# Reading a minibinder interface on a PepSY domain

Our target is a PepSY domain-containing protein from Mycobacteriales: MRTAAGDVPNGRVFDVELETDDGRQVFDIKVASGGDEVKVLVDQPGEQVIRKNQSDRPSDDVAKVETAGIDAERALEVAAEREPEAKLSEMEIDTNRDGVLIWQVELVRADGSDVEIDIDAHSGAVVGTDQG

Our starting design is a 63-residue minibinder: SEELEKAYEEIEKEVNEEGKEFKKAIKENPKAYSGYDDDFFVAIFIARRFAEKLKELEEKLAQ

Here is the predicted structure of the unmutated complex.
């Protein structure tokens, strides 16, 4: 494969967690970029980056998300169609017990109940739901 | 170094401005981003752009 000096790495989000810290909500986001893992903290309402540095050892989730057929944004849209009134609390790329690459989308309904929607990362089909 | 700190600050400013424009675009075209809270889509966009710009800077410095 030839060197392509003009190539720009495309970032692929593979883990999103909404955290509450001292009454402040922040997005803790992991991005695969150039084969590396970059951890980025973003304030809510998503207006400022609170910078975190690159991991010394990227997780195997970097390789997983690079093979996915749909990205995190598409997975979030699919989850929204299924649970339009719930709010995201966490999403991540993973491999389920059957060896299927999935987006795990964890949501919280207005009544405080949890729901997890598992979405095939290649097709975008919902392959499971779970209520905790 | 002072040069590296300035580069990080410039990336943060650029990404935050791109995020504001993205949020504005979502509000002007809600059908294109129907579904969940705009904040999640904006945060994902900002994190992606920051990571991309950071990798570009690191590649430049490694040359």

Let's look at the site. The binder lays its second helix across the target's strands, covering hydrophobic residues such as F27, I29, V31, V40 and V42. On one side, the target offers a helix bearing E73 and L76, and a loop through N10 and G11.

Every structure and outcome here comes from computation, with nothing measured. We compare each mutant with the incumbent, the best design so far.

## E52->M

We begin with binder E52, which rests against target N10 and G11 and hydrogen-bonds to the G11 backbone. With methionine, the prediction is essentially unchanged, so the starting design stays. M52 touches both residues without the hydrogen bond, suggesting that this bond contributes little here.

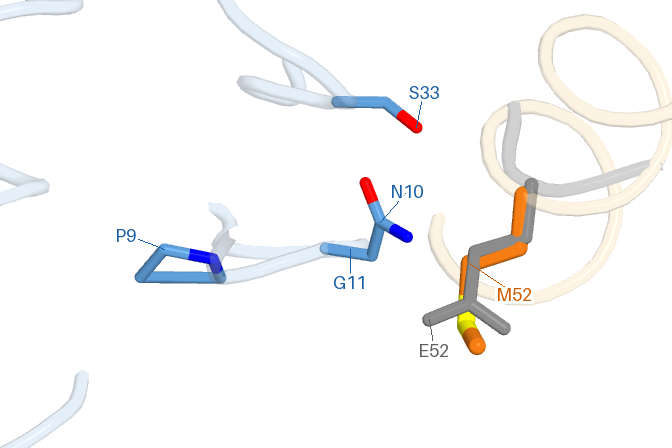
E52->M beside target N10 and G11, with the old side chain gray, the new one orange and the target's residues blue. Only one of the repeated predictions is pictured each time, with dashes for its possible hydrogen bonds; the discussion ignores those that don't recur across predictions.

## Y36->F + F41->I

Binder Y36 touches target L76, A79, A80 and L107 and hydrogen-bonds to the A79 backbone, while binder F41 meets target E73, L76 and E77. The pair comes out about level and is set aside. F36 lies against target L76 and E77, and I41 only grazes L76. This edge seems to tolerate different hydrophobic arrangements.

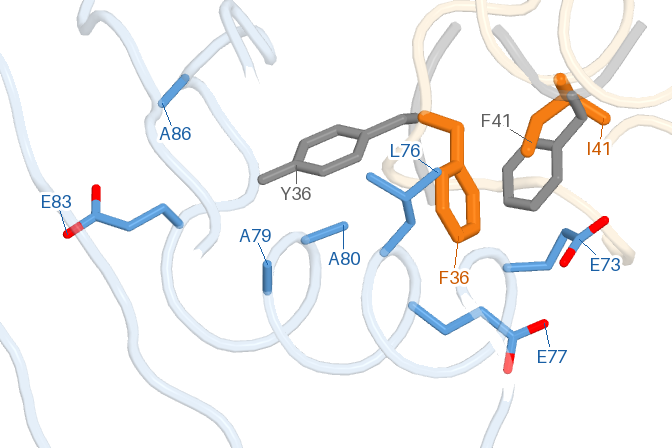
Y36->F + F41->I near target E73, L76, E77 and A79.

## F40->A

Binder F40 presses its ring against target L18, F27 and L88. Cutting it back to alanine gives a predicted gain, and we have a new incumbent. A40 still reaches target F27 and L88, and binder D37 now touches target K87. Perhaps the ring is too bulky for the helix to settle comfortably.

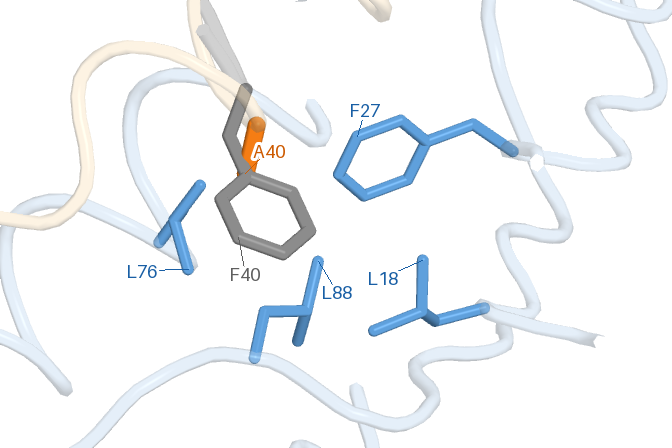
F40->A among target L18, F27, L76 and L88.

## F22->V + E58->K

Binder F22, in the first helix, has no consistent target contact, and binder E58 sits near a like charge, target D36. The prediction hardly moves, and we keep neither substitution. V22 brushes target A4 and A5. K58 forms a salt bridge with target D36, but binder K55 loses its own, so the two effects may cancel.

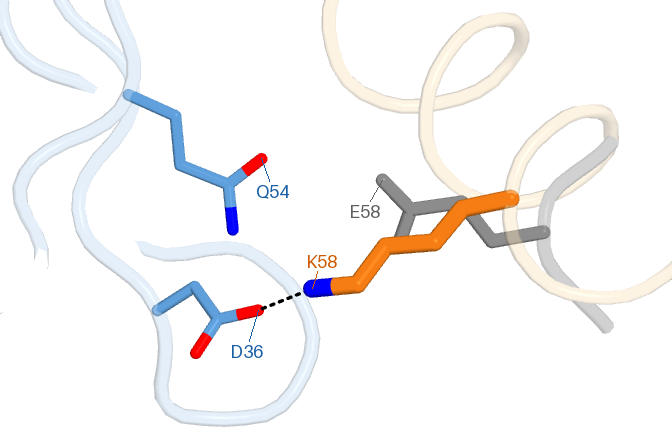
E58->K with target D36 and Q54.

## R48->M + F50->Y

Binder R48 touches target G11 and pairs with the charge of target E73. Binder F50 covers target V40, V49 and K52. The result is a predicted loss. M48 meets target P9 and V13 but cannot form a salt bridge, and Y50 lets go of target V49. The missing charge is a plausible cause, though either substitution could contribute.

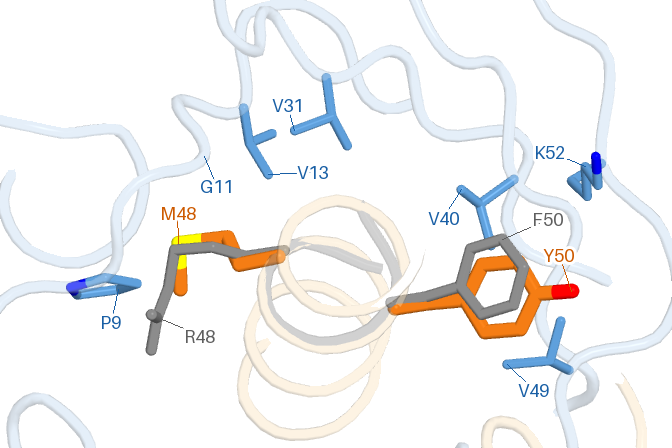
R48->M + F50->Y near target P9, V13, V40 and K52.

## A47->F

Binder A47 points its methyl group at target I29 and V40, in the middle of the site. Phenylalanine brings a large predicted loss. The mutant cannot be placed reliably on the target, probably because the helix lies too close to the strands to admit a ring.

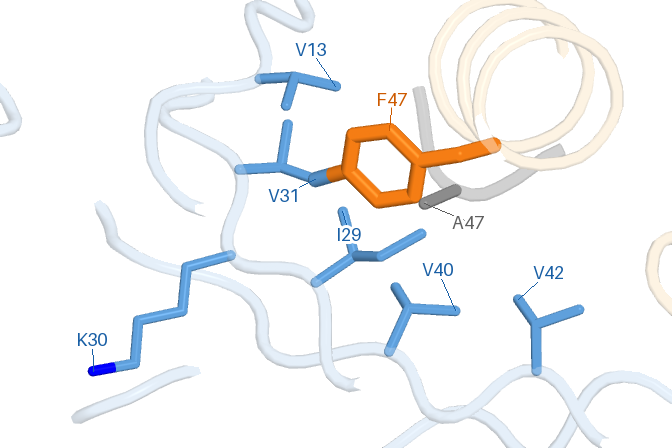
A47->F with target I29, V31 and V40.

## F22->M + I46->H

Binder F22 has no lasting partner on the target, whereas binder I46 lies against target V42 and E47. Here we get a predicted loss. M22 remains unengaged, while H46 adds target Q48, V49 and a hydrogen bond to the G46 backbone. Elsewhere, binder K23 and D39 lose polar links to target E47 and Q44, respectively, which may outweigh those additions.

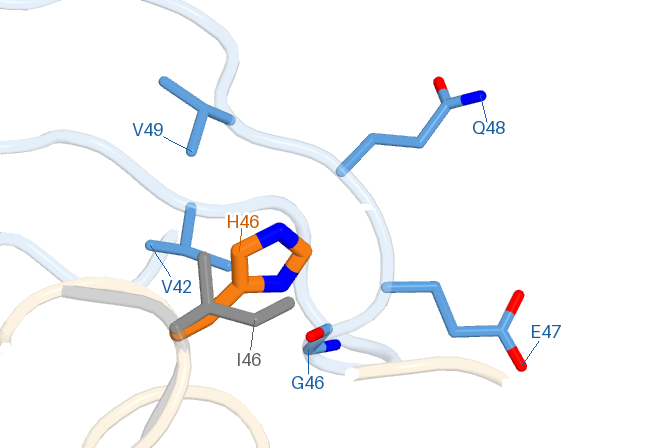
I46->H beside target V42, G46, E47 and V49.

## E52->D + E58->K

Binder E52 contacts target N10 and G11, and binder E58 still faces the negative charge of target D36. Together the substitutions yield a predicted gain, and both join A40 in the incumbent.

The shorter D52 hydrogen-bonds to the backbones of target N10 and G11, and binder R48 gains bonds to the backbones of target P9 and G11. K58 again takes over the salt bridge to target D36. Since K58 brings no gain alongside V22, a better fit to the loop is the likelier explanation, but we never see D52 alone.

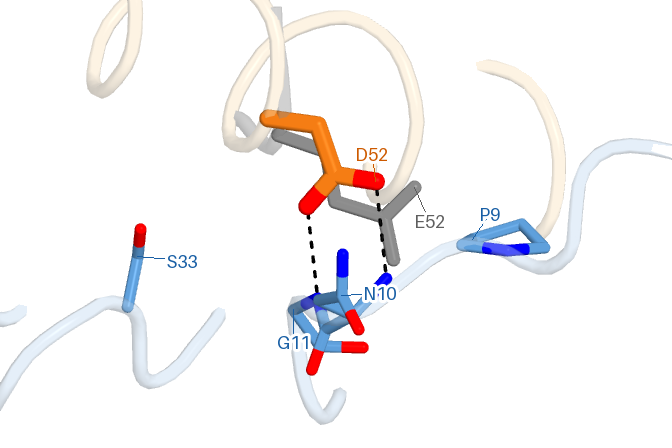
E52->D beside target P9, N10 and G11.

## I46->L + R48->A

Binder I46 now touches target V42 and V49. Binder R48 holds the target loop while forming salt bridges with target D71 and E73. The predicted loss is large. L46 shifts to target E47, and A48 touches the loop without any of arginine's polar bonds. Losing that network probably matters most, although the leucine may share the blame.

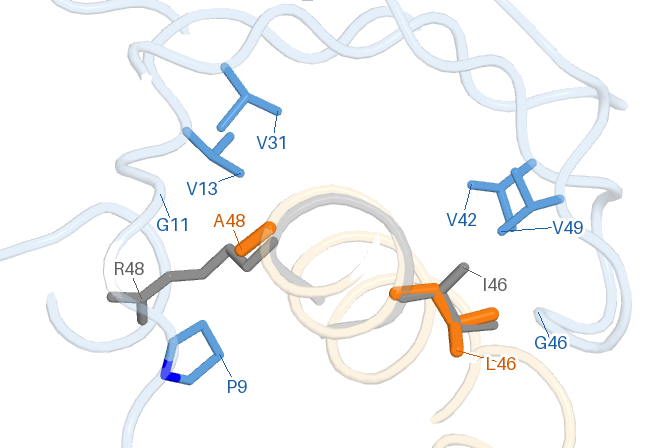
I46->L + R48->A near target P9, G11, V42 and V49.

## A40->V + F45->I

Binder A40 sits against target F27 and L88, and binder F45 spans target M1, T3 and P9. This mutant shows a predicted loss. V40 trades target L88 for L76, and I45 retains only target M1. Reduced packing could explain it, as could putting two beta-branched residues into a helix.

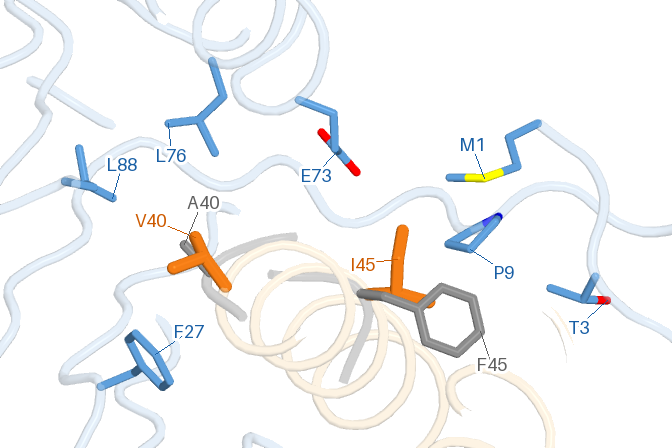
A40->V + F45->I with target M1, P9, F27 and L88.

## R48->Y

Binder R48, which links the target's loop backbone to its acidic D71 and E73, now changes alone. Tyrosine produces a predicted loss. Its ring lies along target P9, G11, R12 and V13, but the salt bridges and backbone hydrogen bonds are gone. Packing apparently cannot replace them.

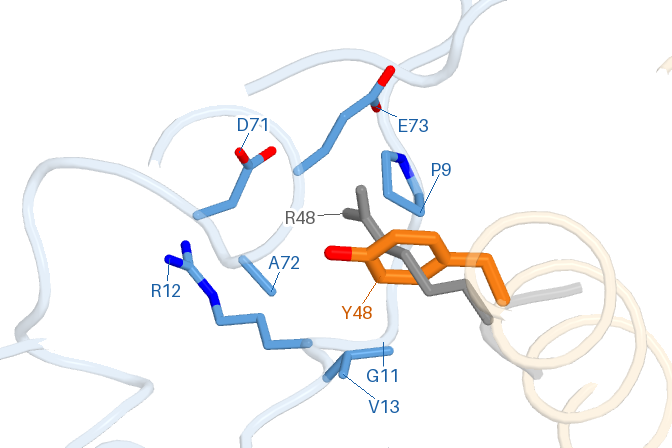
R48->Y among target P9, G11, D71 and E73.

## R48->K + A51->I

Binder R48 holds that same polar network, and binder A51 nestles against target V31 and V38. We see a large predicted loss, with no trustworthy binding arrangement to inspect. Lysine keeps the charge but lacks arginine's hydrogen-bonding geometry, and isoleucine may crowd the valines. We cannot separate the two effects.

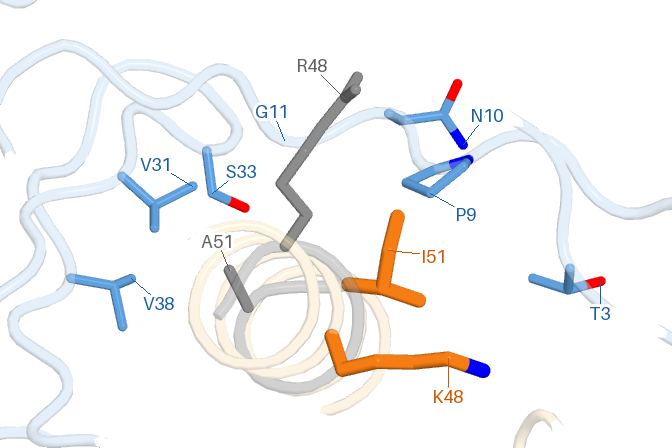
R48->K + A51->I laid onto the incumbent's pose, near target P9, G11, V31 and V38.

## A40->R + F41->D

Binder A40 contacts target F27 and L88, while its neighbor F41 leans on target E73, L76 and E77. Making both charged leads to a predicted loss. R40 keeps its partners and adds target L76, but D41 touches only target M1. An aspartate probably suits neither the leucine nor the glutamates of that target helix.

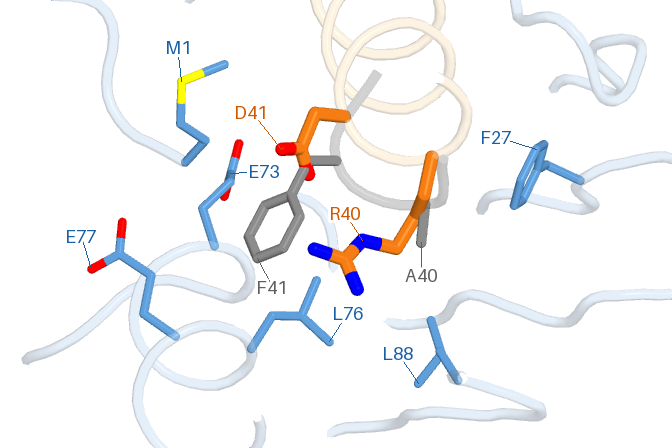
A40->R + F41->D near target F27, E73, L76 and E77.

## A51->W

Binder A51, against target V31 and V38, now changes by itself. The predicted loss is severe. W51 touches the same valines, but binder R48 and R49 lose contacts with the target loop. The bulky ring may push the helix out of position.

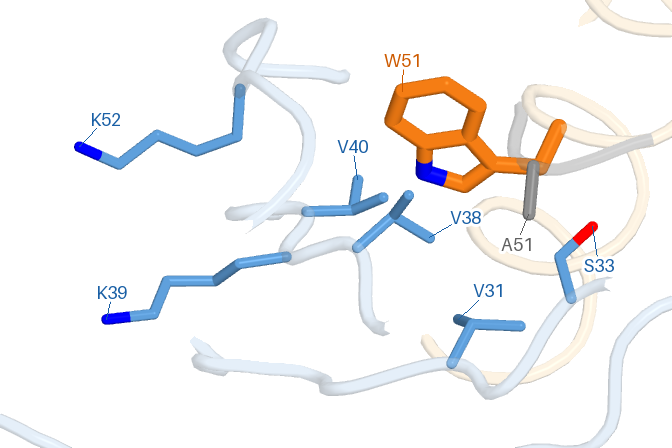
A51->W with target V31, S33 and V38.

## I44->K + I46->Y

Binder I44 fits against target V13, V16 and E73, and binder I46 against target V42 and V49. A large predicted loss follows. K44 keeps the same neighbors, Y46 spreads along the target loop around E47, and binder F41 loses target L76 and E77. Burying a charge beside valines is a likely cost, though tyrosine's bulk may matter too.

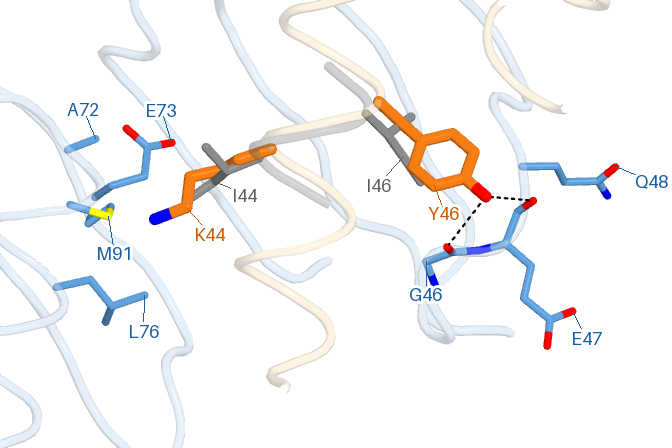
I44->K + I46->Y near target G46, E47, Q48 and E73.

## D39->H

Binder D39, at the start of the second helix, touches target F27. Histidine gives a predicted loss, even though it keeps that contact, adds target P45 and hydrogen-bonds to target Q44. The contacts don't explain this. Aspartate often stabilizes the beginning of a helix, which may be its role here.

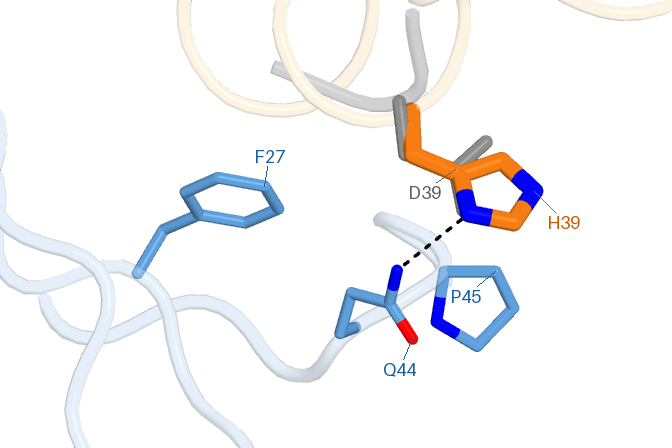
D39->H beside target F27, Q44 and P45.

## Y8->F + A47->L

Binder Y8, in the first helix, makes no regular target contact in the incumbent, while binder A47 faces target I29 and V40. This pair suffers a large predicted loss, and no dependable complex emerges. Crowding by leucine is the natural suspect, since phenylalanine alone at position 47 has the same effect.

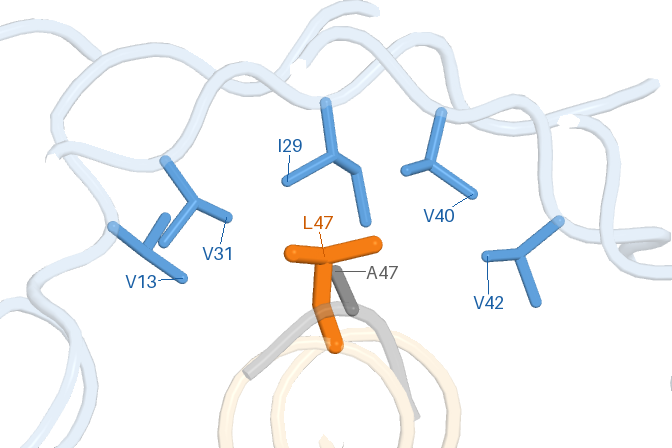
A47->L among target I29, V31 and V40.

## The final design: F40->A + E52->D + E58->K

Our best design, a large predicted gain over the start, is: SEELEKAYEEIEKEVNEEGKEFKKAIKENPKAYSGYDDDAFVAIFIARRFADKLKELKEKLAQ

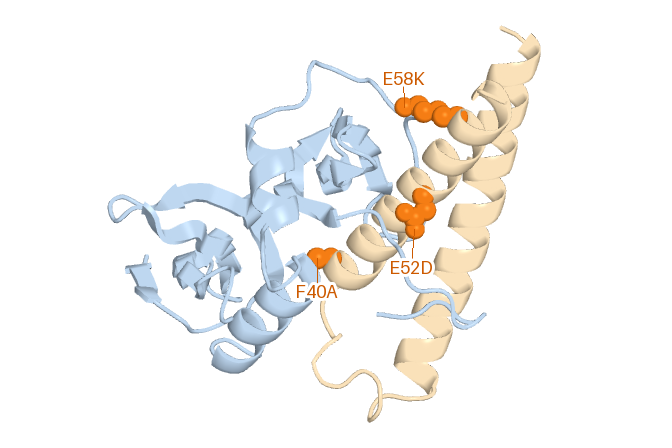
The final complex, with the target pale blue, the binder pale orange and the substituted side chains as orange spheres.

So what does this target want? The predictions favor a helix lying close against its hydrophobic strands, with alanine at binder positions 40, 47 and 51. Around these, they favor keeping hydrophobic side chains at 41, 44, 45 and 46, although that evidence comes from paired substitutions.

At the polar edge, they favor binder R48, which ties the target's loop backbone to its D71 and E73. They also favor binder D52 on that loop, combined with binder K58 opposite target D36, and aspartate at binder position 39.

What they disfavor is bulk at binder 47 or 51, any of the replacements tried for R48, and probably charge within the hydrophobic face. Extra contacts alone do not earn a predicted gain: each side chain has to suit the space and chemistry it meets.